The site on this target, a VOC domain-containing protein, mixes aromatic rings with hydroxyl, amide and carboxylate groups. A binder must cover the nonpolar surface while compensating any polar group that it cuts off from water. Here the binder is a 121-residue nanobody, which approaches with its three CDR loops.

Target sequence: MKKVTGIGGVFFKCKDPKAMNEWYQKNLGIDAGQYGASFEWYEDAEGTKKGLTQWATFPDTSKYFDPSDKGFMINYRVENLEVLVGELKAGGVTILDAIETYDYGKFVHILDAEGNKIQLWEPID

Starting nanobody: QVQLQESGGGLVQAGGSLRLSCAASGRIFRLDPVGWFRQAPGKEREFVAAITWASEITNYADSVKGRFTISRDNAKNTVYLQMNSLKPEDTAVYYCAAMRFFSSSREYDYWGQGTQVTVSS

Modelled complex:
């Protein structure tokens, strides 16, 4: 059974997020604008299930990535967060916080085998 | 449910200053951007300023550049609009608005009730 259904976010630190957003817009055509970029894609071949990937830059001073000392964090979309977290705990994975429920889904943070921070997201549409 | 509450409006003489606050509460993960709009009687609501959470980028309407400063205090979930050198043309109801960080629409989904700013000559 599939645990991760897609990438929900790619977040990285940089010295000057405004300048970096402009670089990506000019050179790669990513419309980061003022607010970051959002990429839509289809989970299925029939084009009936949409996924969303949020792309955003953060200043070097951001604490959003703590306790990881890496300059990035990946958000993975998951189908059933409570079930997955239960399995991860049983497997000895470090779970950084409690599952939090918001208007656009449930979130939790974990560490991978090398201490990279991961955000898990069960989306609400 | 996200709730936005403005405060700090009032009556001020031309050339004076006010600081507006927008406090966010409820089931908030991330609001990005958070911004200010204003609406004078008989006019359409217009953009004033916005600040992003992720990169702290600020944007201003031309009519307020150099006079207004937007800032945010993430620990308090509050965004501020410092309004200096106020003119009678700045008289309006000021609304706080916010987008969801994870949103494909890129539209402001959350709006406050508004706070009145009146600038007398």
């Amino acid at each position: 059974m599939k645990k991760v259904t897609g990438i929900g976010g790619v977040f990285f630190k940089c010295k000057d997020p405004k300048a970096m957003n402009e670089w990506y817009q000019k050179n790669l055509g990513i419309d980061a604008g003022q607010y970051g970029a959002s990429f839509e894609w289809y989970e299925d071949a029939e084009g009936t299930k949409k996924g969303l990937t949020q792309w955003a830059t953060f200043p070097d001073t951001s604490k959003y990535f703590d306790p990881s000392d890496k300059g990035f964090m990946i958000n993975y979309r998951v189908e059933n967060l409570e079930v997955l977290v239960g399995e991860l705990k049983a497997g000895g994975v470090t779970i950084l916080d409690a599952i939090e429920t918001y208007d656009y889904g449930k979130f939790v943070h974990i560490l991978d085998a090398e201490g990279n921070k991961i955000q898990l997201w069960e989306p609400i549409d | 449910q996200v709730q936005l509450q403005e405060s700090g409006g009032g009556l001020v003489q031309a050339g004076g200053s006010l600081r507006l606050s927008c406090a966010a509460s409820g089931r908030i993960f991330r609001l990005d951007p958070v911004g200010w709009f204003r609406q004078a009687p008989g006019k359409e609501r217009e953009f004033v300023a916005a600040i992003t959470w992720a990169s702290e980028i600020t944007n201003y309407a031309d009519s307020v550049k150099g006079r207004f400063t937007i800032s945010r205090d993430n620990a308090k979930n509050t965004v501020y609009l410092q309004m200096n050198s106020l003119k009678p043309e700045d008289t309006a109801v000021y609304y706080c608005a916010a987008m969801r960080f994870f949103s494909s629409s890129r539209e402001y989904d959350y709006w406050g009730q508004g706070t009145q700013v009146t600038v007398s000559s």

Residues are numbered sequentially along each chain, not by an antibody scheme. No affinity has been measured, and every structure and outcome below is a prediction. Each mutant carries substitutions in the nanobody and is compared with the baseline, the most favored design up to that point, beginning with the starting sequence.

## Mutant 1: F101L

F101L, in CDR3, is predicted to weaken binding greatly. The binder's Phe101 lies against target Phe11, Gln54, Ala56 and Phe58, and with leucine there the complex cannot be modelled reliably. Leucine is nonpolar but smaller and not flat, so hydrophobicity alone is probably insufficient here.

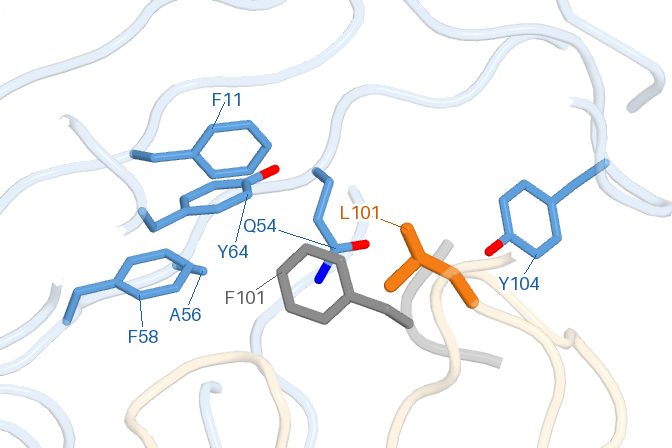
F101L near target Phe11, Gln54, Ala56 and Phe58, with the old side chain gray, the new one orange and target residues blue. Each close-up shows one of several predicted models, with close polar atoms joined by dashes; only those that persist from model to model count as bonds in the text.

## Mutant 2: F29N and T52L

With F29N in CDR1 and T52L in CDR2, the nanobody is expected to be a much stronger binder. Its Phe29 contacts target Tyr64, Tyr102, Tyr104 and Phe107. Asparagine retains only Tyr102 and Tyr104, but adds a hydrogen bond to the latter. Binder Leu52, like the threonine it replaces, rests on target Tyr35, while binder Trp53 loses target Tyr64. The hydrogen bond, the more nonpolar cover for Tyr35, or both may be responsible. This mutant becomes the baseline.

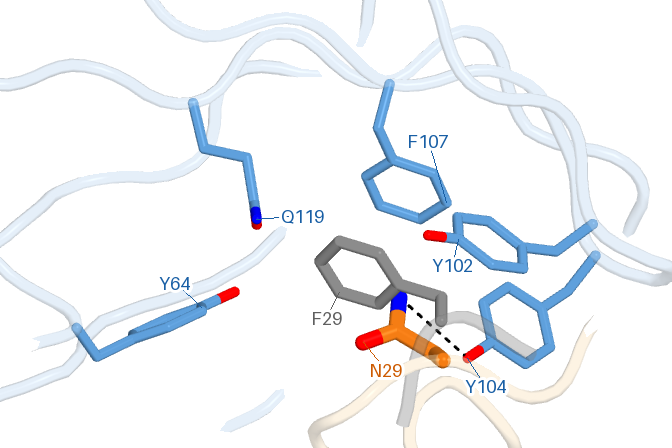
F29N among target Tyr64, Tyr102, Tyr104 and Phe107.

## Mutant 3: L31M and D32I

The CDR1 pair L31M and D32I is strongly disfavored by the calculation. Binder Leu31 touches target Phe58 and Tyr64, and binder Asp32 hydrogen-bonds to target Tyr104. Isoleucine's side chain cannot make that bond, but the mutant has no dependable placement, and methionine may share the blame.

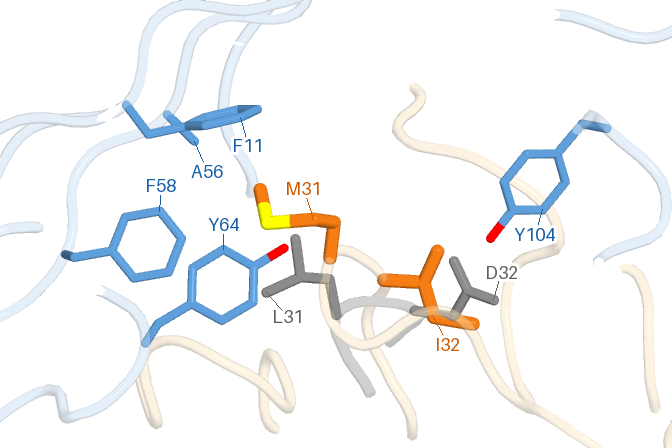
L31M and D32I beside target Phe58, Tyr64 and Tyr104.

## Mutant 4: S55M

S55M, in CDR2, is predicted to improve binding. In the baseline, binder Ser55 makes no lasting contact, whereas methionine reaches target Phe58. The neighboring binder Glu56 also gains contact with target Pro59 and a hydrogen bond to target Thr61. A flexible, nonpolar chain plausibly suits the aromatic surface and helps seat the loop. Met55 joins the baseline.

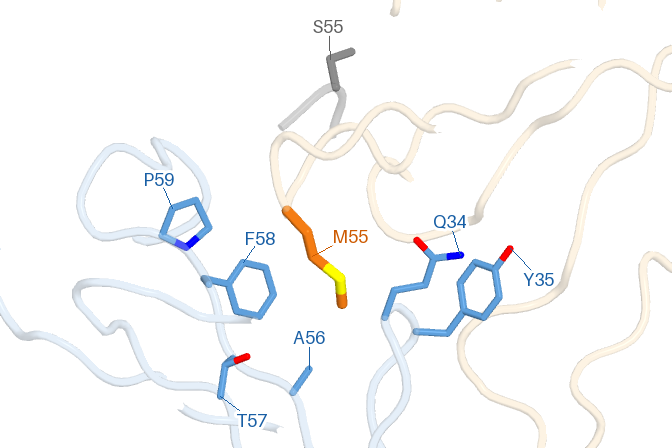
S55M near target Tyr35, Phe58 and Pro59, with the old binder superimposed on the new pose.

## Mutant 5: F102I and S103R

Combining F102I and S103R in CDR3 is expected to hurt considerably. Binder Phe102 sits among target Phe11, Gln54, Tyr104, Phe107 and Trp121, while binder Ser103 only grazes target Ser38, Leu52 and Gln54. No trustworthy arrangement emerges for the mutant. Isoleucine may underfill the aromatic pocket, or arginine may crowd a space that accommodates serine.

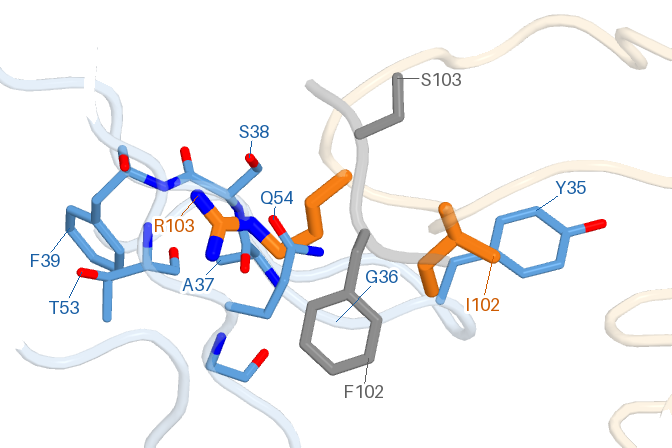
F102I and S103R superimposed on the earlier pose, near target Tyr35, Ser38 and Gln54.

## Mutant 6: L31R and L52I

L31R in CDR1 and L52I in CDR2 are together predicted to impair binding severely. The binder's Leu31 covers target Phe58 and Tyr64, and its Leu52 covers target Tyr35. One substitution introduces charge at a nonpolar contact, and the other moves a branch closer to the backbone. Either could disturb the fit, and the modelled complex is too uncertain to distinguish them.

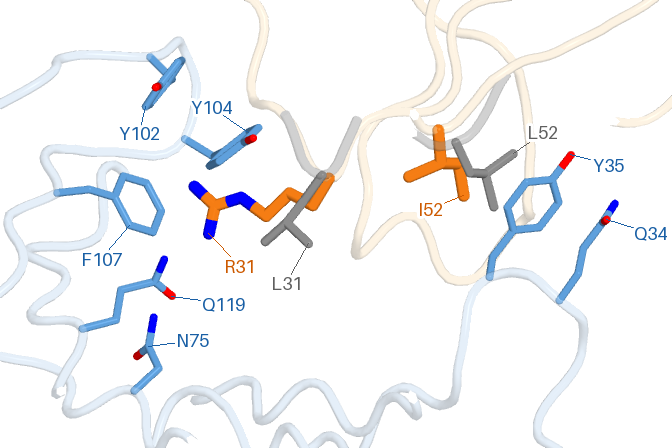
L31R and L52I superimposed on the earlier pose, with target Tyr35, Tyr102 and Tyr104.

## Mutant 7: L31P and P33A

The mutant bearing L31P and P33A in CDR1 is expected to be a far weaker binder. Binder Pro31 loses leucine's contacts with target Phe58 and Tyr64, although binder Ala33 still meets target Tyr35. The nanobody shifts, and its Arg27 loses a salt bridge to target Glu100. Because proline restricts the backbone, relocating it probably reshapes the loop.

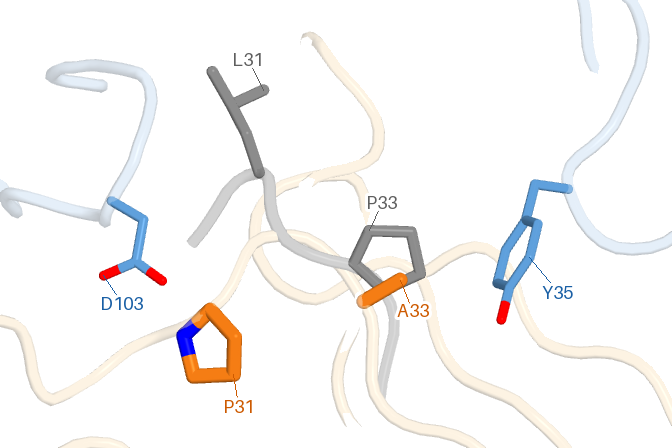
L31P and P33A with target Tyr35 and Asp103, the old binder overlaid on the new pose.

## Mutant 8: R30S and W53E

R30S in CDR1, paired with W53E in CDR2, is favored by the calculation. Binder position 30 only brushes target Tyr64 before and after, and neither residue at binder position 53 holds a persistent contact. Elsewhere, binder Met55 and Ile57 gain target Tyr35 as binder Arg106 leaves it, and the backbone of binder Ser103 forms a hydrogen bond to target Gln54. The substituted residues' own contacts do not explain the gain, which may be indirect. Both enter the baseline.

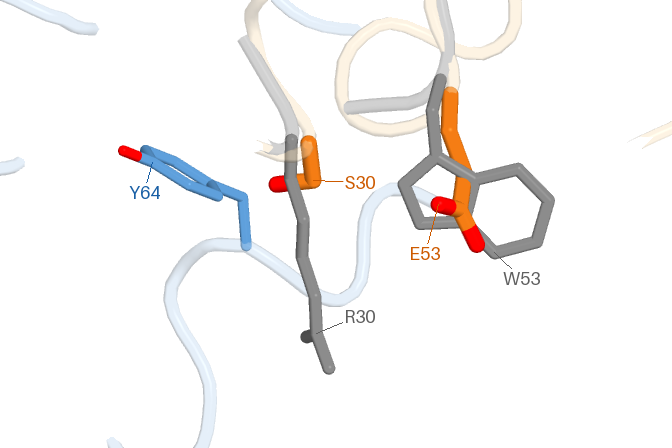
R30S and W53E, shown with target Tyr64.

## Mutant 9: P33F and M55E

P33F in CDR1 with M55E in CDR2 is predicted to weaken binding sharply. Binder Phe33 keeps proline's contact with target Tyr35. Binder Glu55 retains target Phe58, touches Pro59 and hydrogen-bonds to Ser62, but gives up Tyr35, as does binder Leu52. Binder Ala54 loses its hold on target Ser62 and Tyr64. The bulky ring may displace CDR2, or the carboxylate may be costly to desolvate.

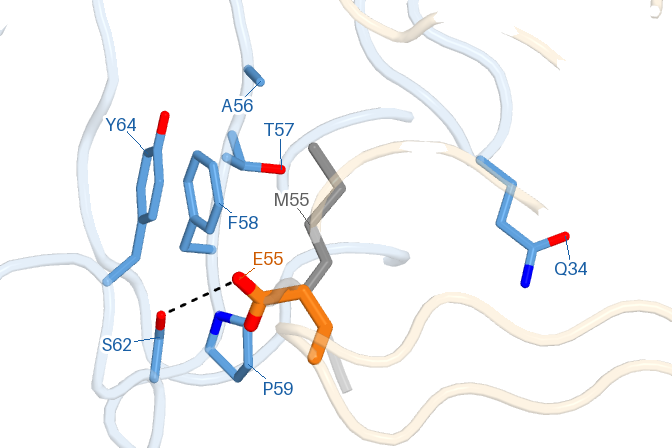
M55E beside target Phe58, Pro59 and Ser62.

## Mutant 10: M55R

M55R alone is expected to hurt. Binder Arg55 hydrogen-bonds to the target backbone at Gln34 and Thr57 and touches Ala56 and Phe58. However, it lacks methionine's contact with target Tyr35, and binder Ile57 loses both Gln34 and Tyr35. The new hydrogen bonds apparently do not repay the lost packing and the partial burial of a charge.

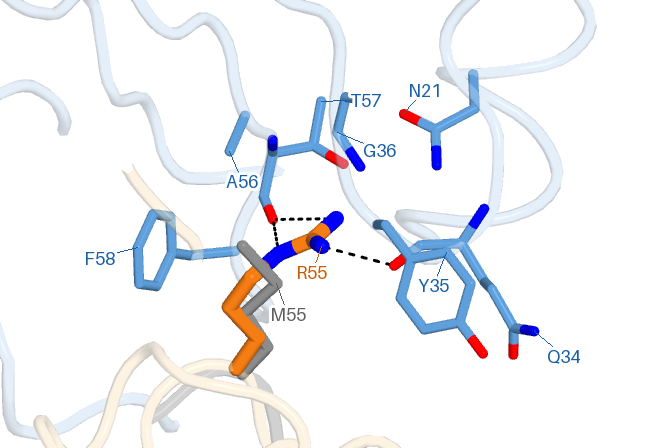
M55R among target Gln34, Tyr35, Thr57 and Phe58.

## Mutant 11: E56Y and F102Q

The calculation heavily disfavors E56Y in CDR2 combined with F102Q in CDR3. Binder Glu56 hydrogen-bonds to target Thr61 and the backbone of Ser62, and binder Phe102 occupies the aromatic pocket. The mutant cannot be positioned with confidence. Removing that carboxylate and putting a polar amide among the target's rings are both plausible causes.

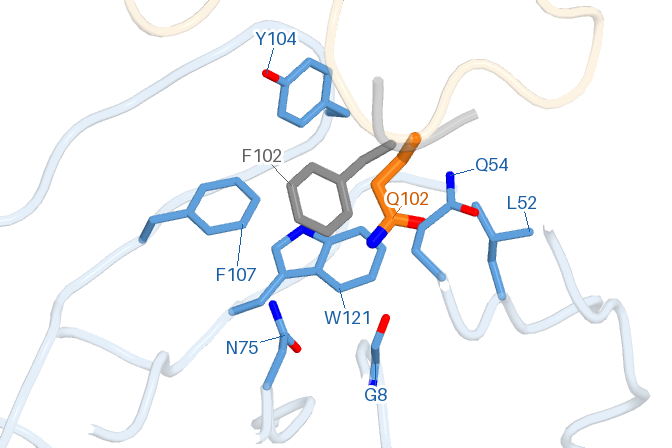
F102Q superimposed on the earlier pose, near target Tyr104, Phe107 and Trp121.

## Mutant 12: S104D

S104D, in CDR3, leaves predicted binding essentially unchanged. Binder Ser104 hydrogen-bonds to target Glu40. Aspartate instead puts a negative charge beside that glutamate, but also forms a salt bridge with target Lys50 and touches target Leu52. Attraction and repulsion may roughly cancel, and the baseline keeps serine.

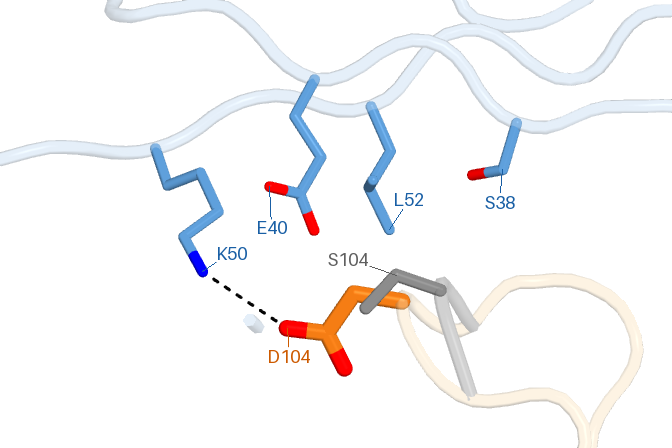
S104D beside target Glu40, Lys50 and Leu52.

## Mutant 13: M55I and F102W

M55I in CDR2 and F102W in CDR3 are jointly predicted to impair binding substantially. Binder Trp102 keeps phenylalanine's partners and adds target Gln119, but binder Asn29 loses its hydrogen bond to target Tyr104. Binder Ile55 retains target Phe58, yet neither it nor binder Ile57 reaches Tyr35. The larger ring may strain the pocket, or isoleucine may lack methionine's reach.

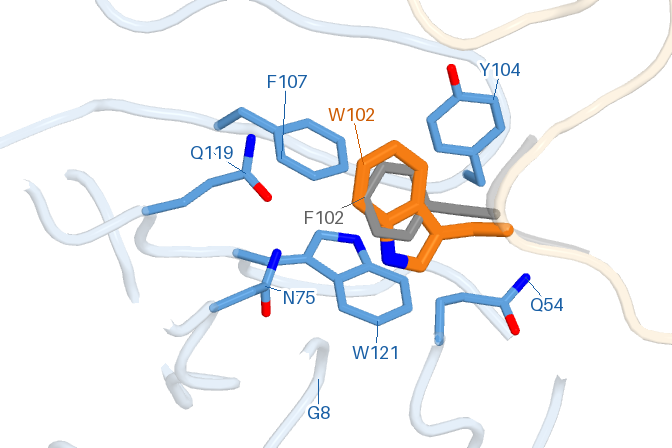
F102W among target Tyr104, Phe107, Gln119 and Trp121.

## Mutant 14: S30T and A50G

S30T in CDR1 and A50G in CDR2 are together expected neither to help nor to hurt appreciably. Binder Thr30 skims target Tyr64 just as serine does, and binder Gly50 loses alanine's marginal contact with target Tyr35. Both positions seem peripheral enough to tolerate these small changes, and the baseline stands.

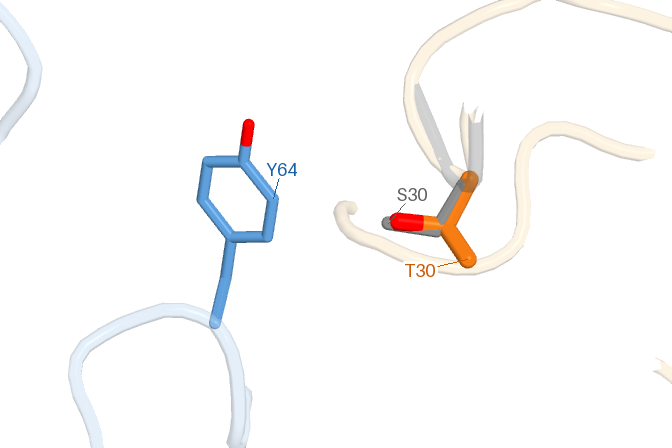
S30T next to target Tyr64.

## Mutant 15: R27G and R100Y

With R27G in CDR1 and R100Y in CDR3, a much weaker binder is expected. Glycine removes binder Arg27's salt bridge to target Glu100 and its contact with Tyr102. Binder Tyr100 trades arginine's contact with target Tyr104 for Phe107 and a hydrogen bond to Gln119. Binder Asn29 also loses its bond to Tyr104, and binder Leu31 leaves target Phe58. Either substitution could be loosening CDR1.

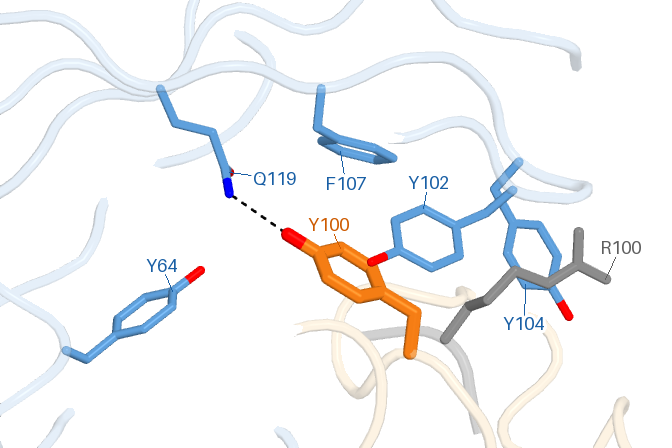
R100Y near target Tyr104, Phe107 and Gln119, with the old binder overlaid on the new pose.

## Mutant 16: R27I and A54L

R27I in CDR1 together with A54L in CDR2 is predicted to weaken binding. Binder Ile27 cannot pair with target Glu100 and scarcely reaches Tyr102. Binder Leu54 preserves alanine's backbone hydrogen bond to target Ser62 and its contact with Tyr64, but binder Glu56 and Ser103 lose hydrogen bonds to target Ser62 and Gln54, respectively. The missing salt bridge is a plausible cause, though leucine's bulk may contribute.

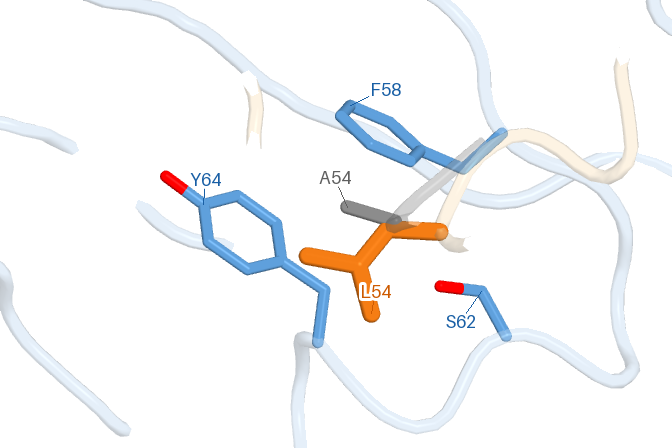
A54L beside target Phe58, Ser62 and Tyr64.

## The resulting design

The most favored design overall is mutant 8, which carries F29N, R30S, T52L, W53E and S55M. Its interface is modelled with confidence, and it is expected to be a much stronger binder than the starting nanobody.

Final nanobody: QVQLQESGGGLVQAGGSLRLSCAASGRINSLDPVGWFRQAPGKEREFVAAILEAMEITNYADSVKGRFTISRDNAKNTVYLQMNSLKPEDTAVYYCAAMRFFSSSREYDYWGQGTQVTVSS

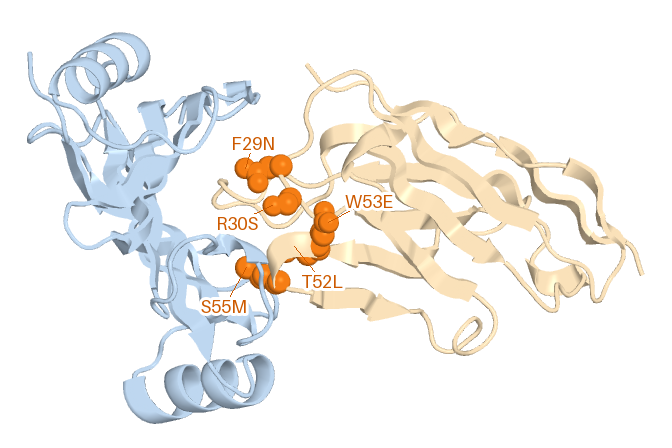
The whole final complex, with the target pale blue, the binder pale orange and side chains that differ from the start as orange spheres.

The predictions favor phenylalanines at binder positions 101 and 102, set against the target surface formed by Phe11, Gln54, Tyr104, Phe107 and Trp121. They also favor nonpolar cover for target Tyr35, Phe58 and Tyr64, supplied by binder Leu31, Pro33, Leu52, Met55 and Ile57. Single substitutions support the ring at 101 and the flexible, uncharged chain at 55. Preferences at 31, 33, 52 and 102 rest on paired substitutions and are less certain.

Around this core, the favored design matches polar partners: binder Arg27 with target Glu100, binder Asn29 and Asp32 with target Tyr104, and binder Glu56 with target Thr61 and Ser62. Binder positions 30, 50 and 104 appear tolerant of modest changes. The calculations argue against shrinking or enlarging the CDR3 rings, replacing Leu31, removing the Arg27 salt bridge, or putting a charge at position 55, even when that charge brings new hydrogen bonds.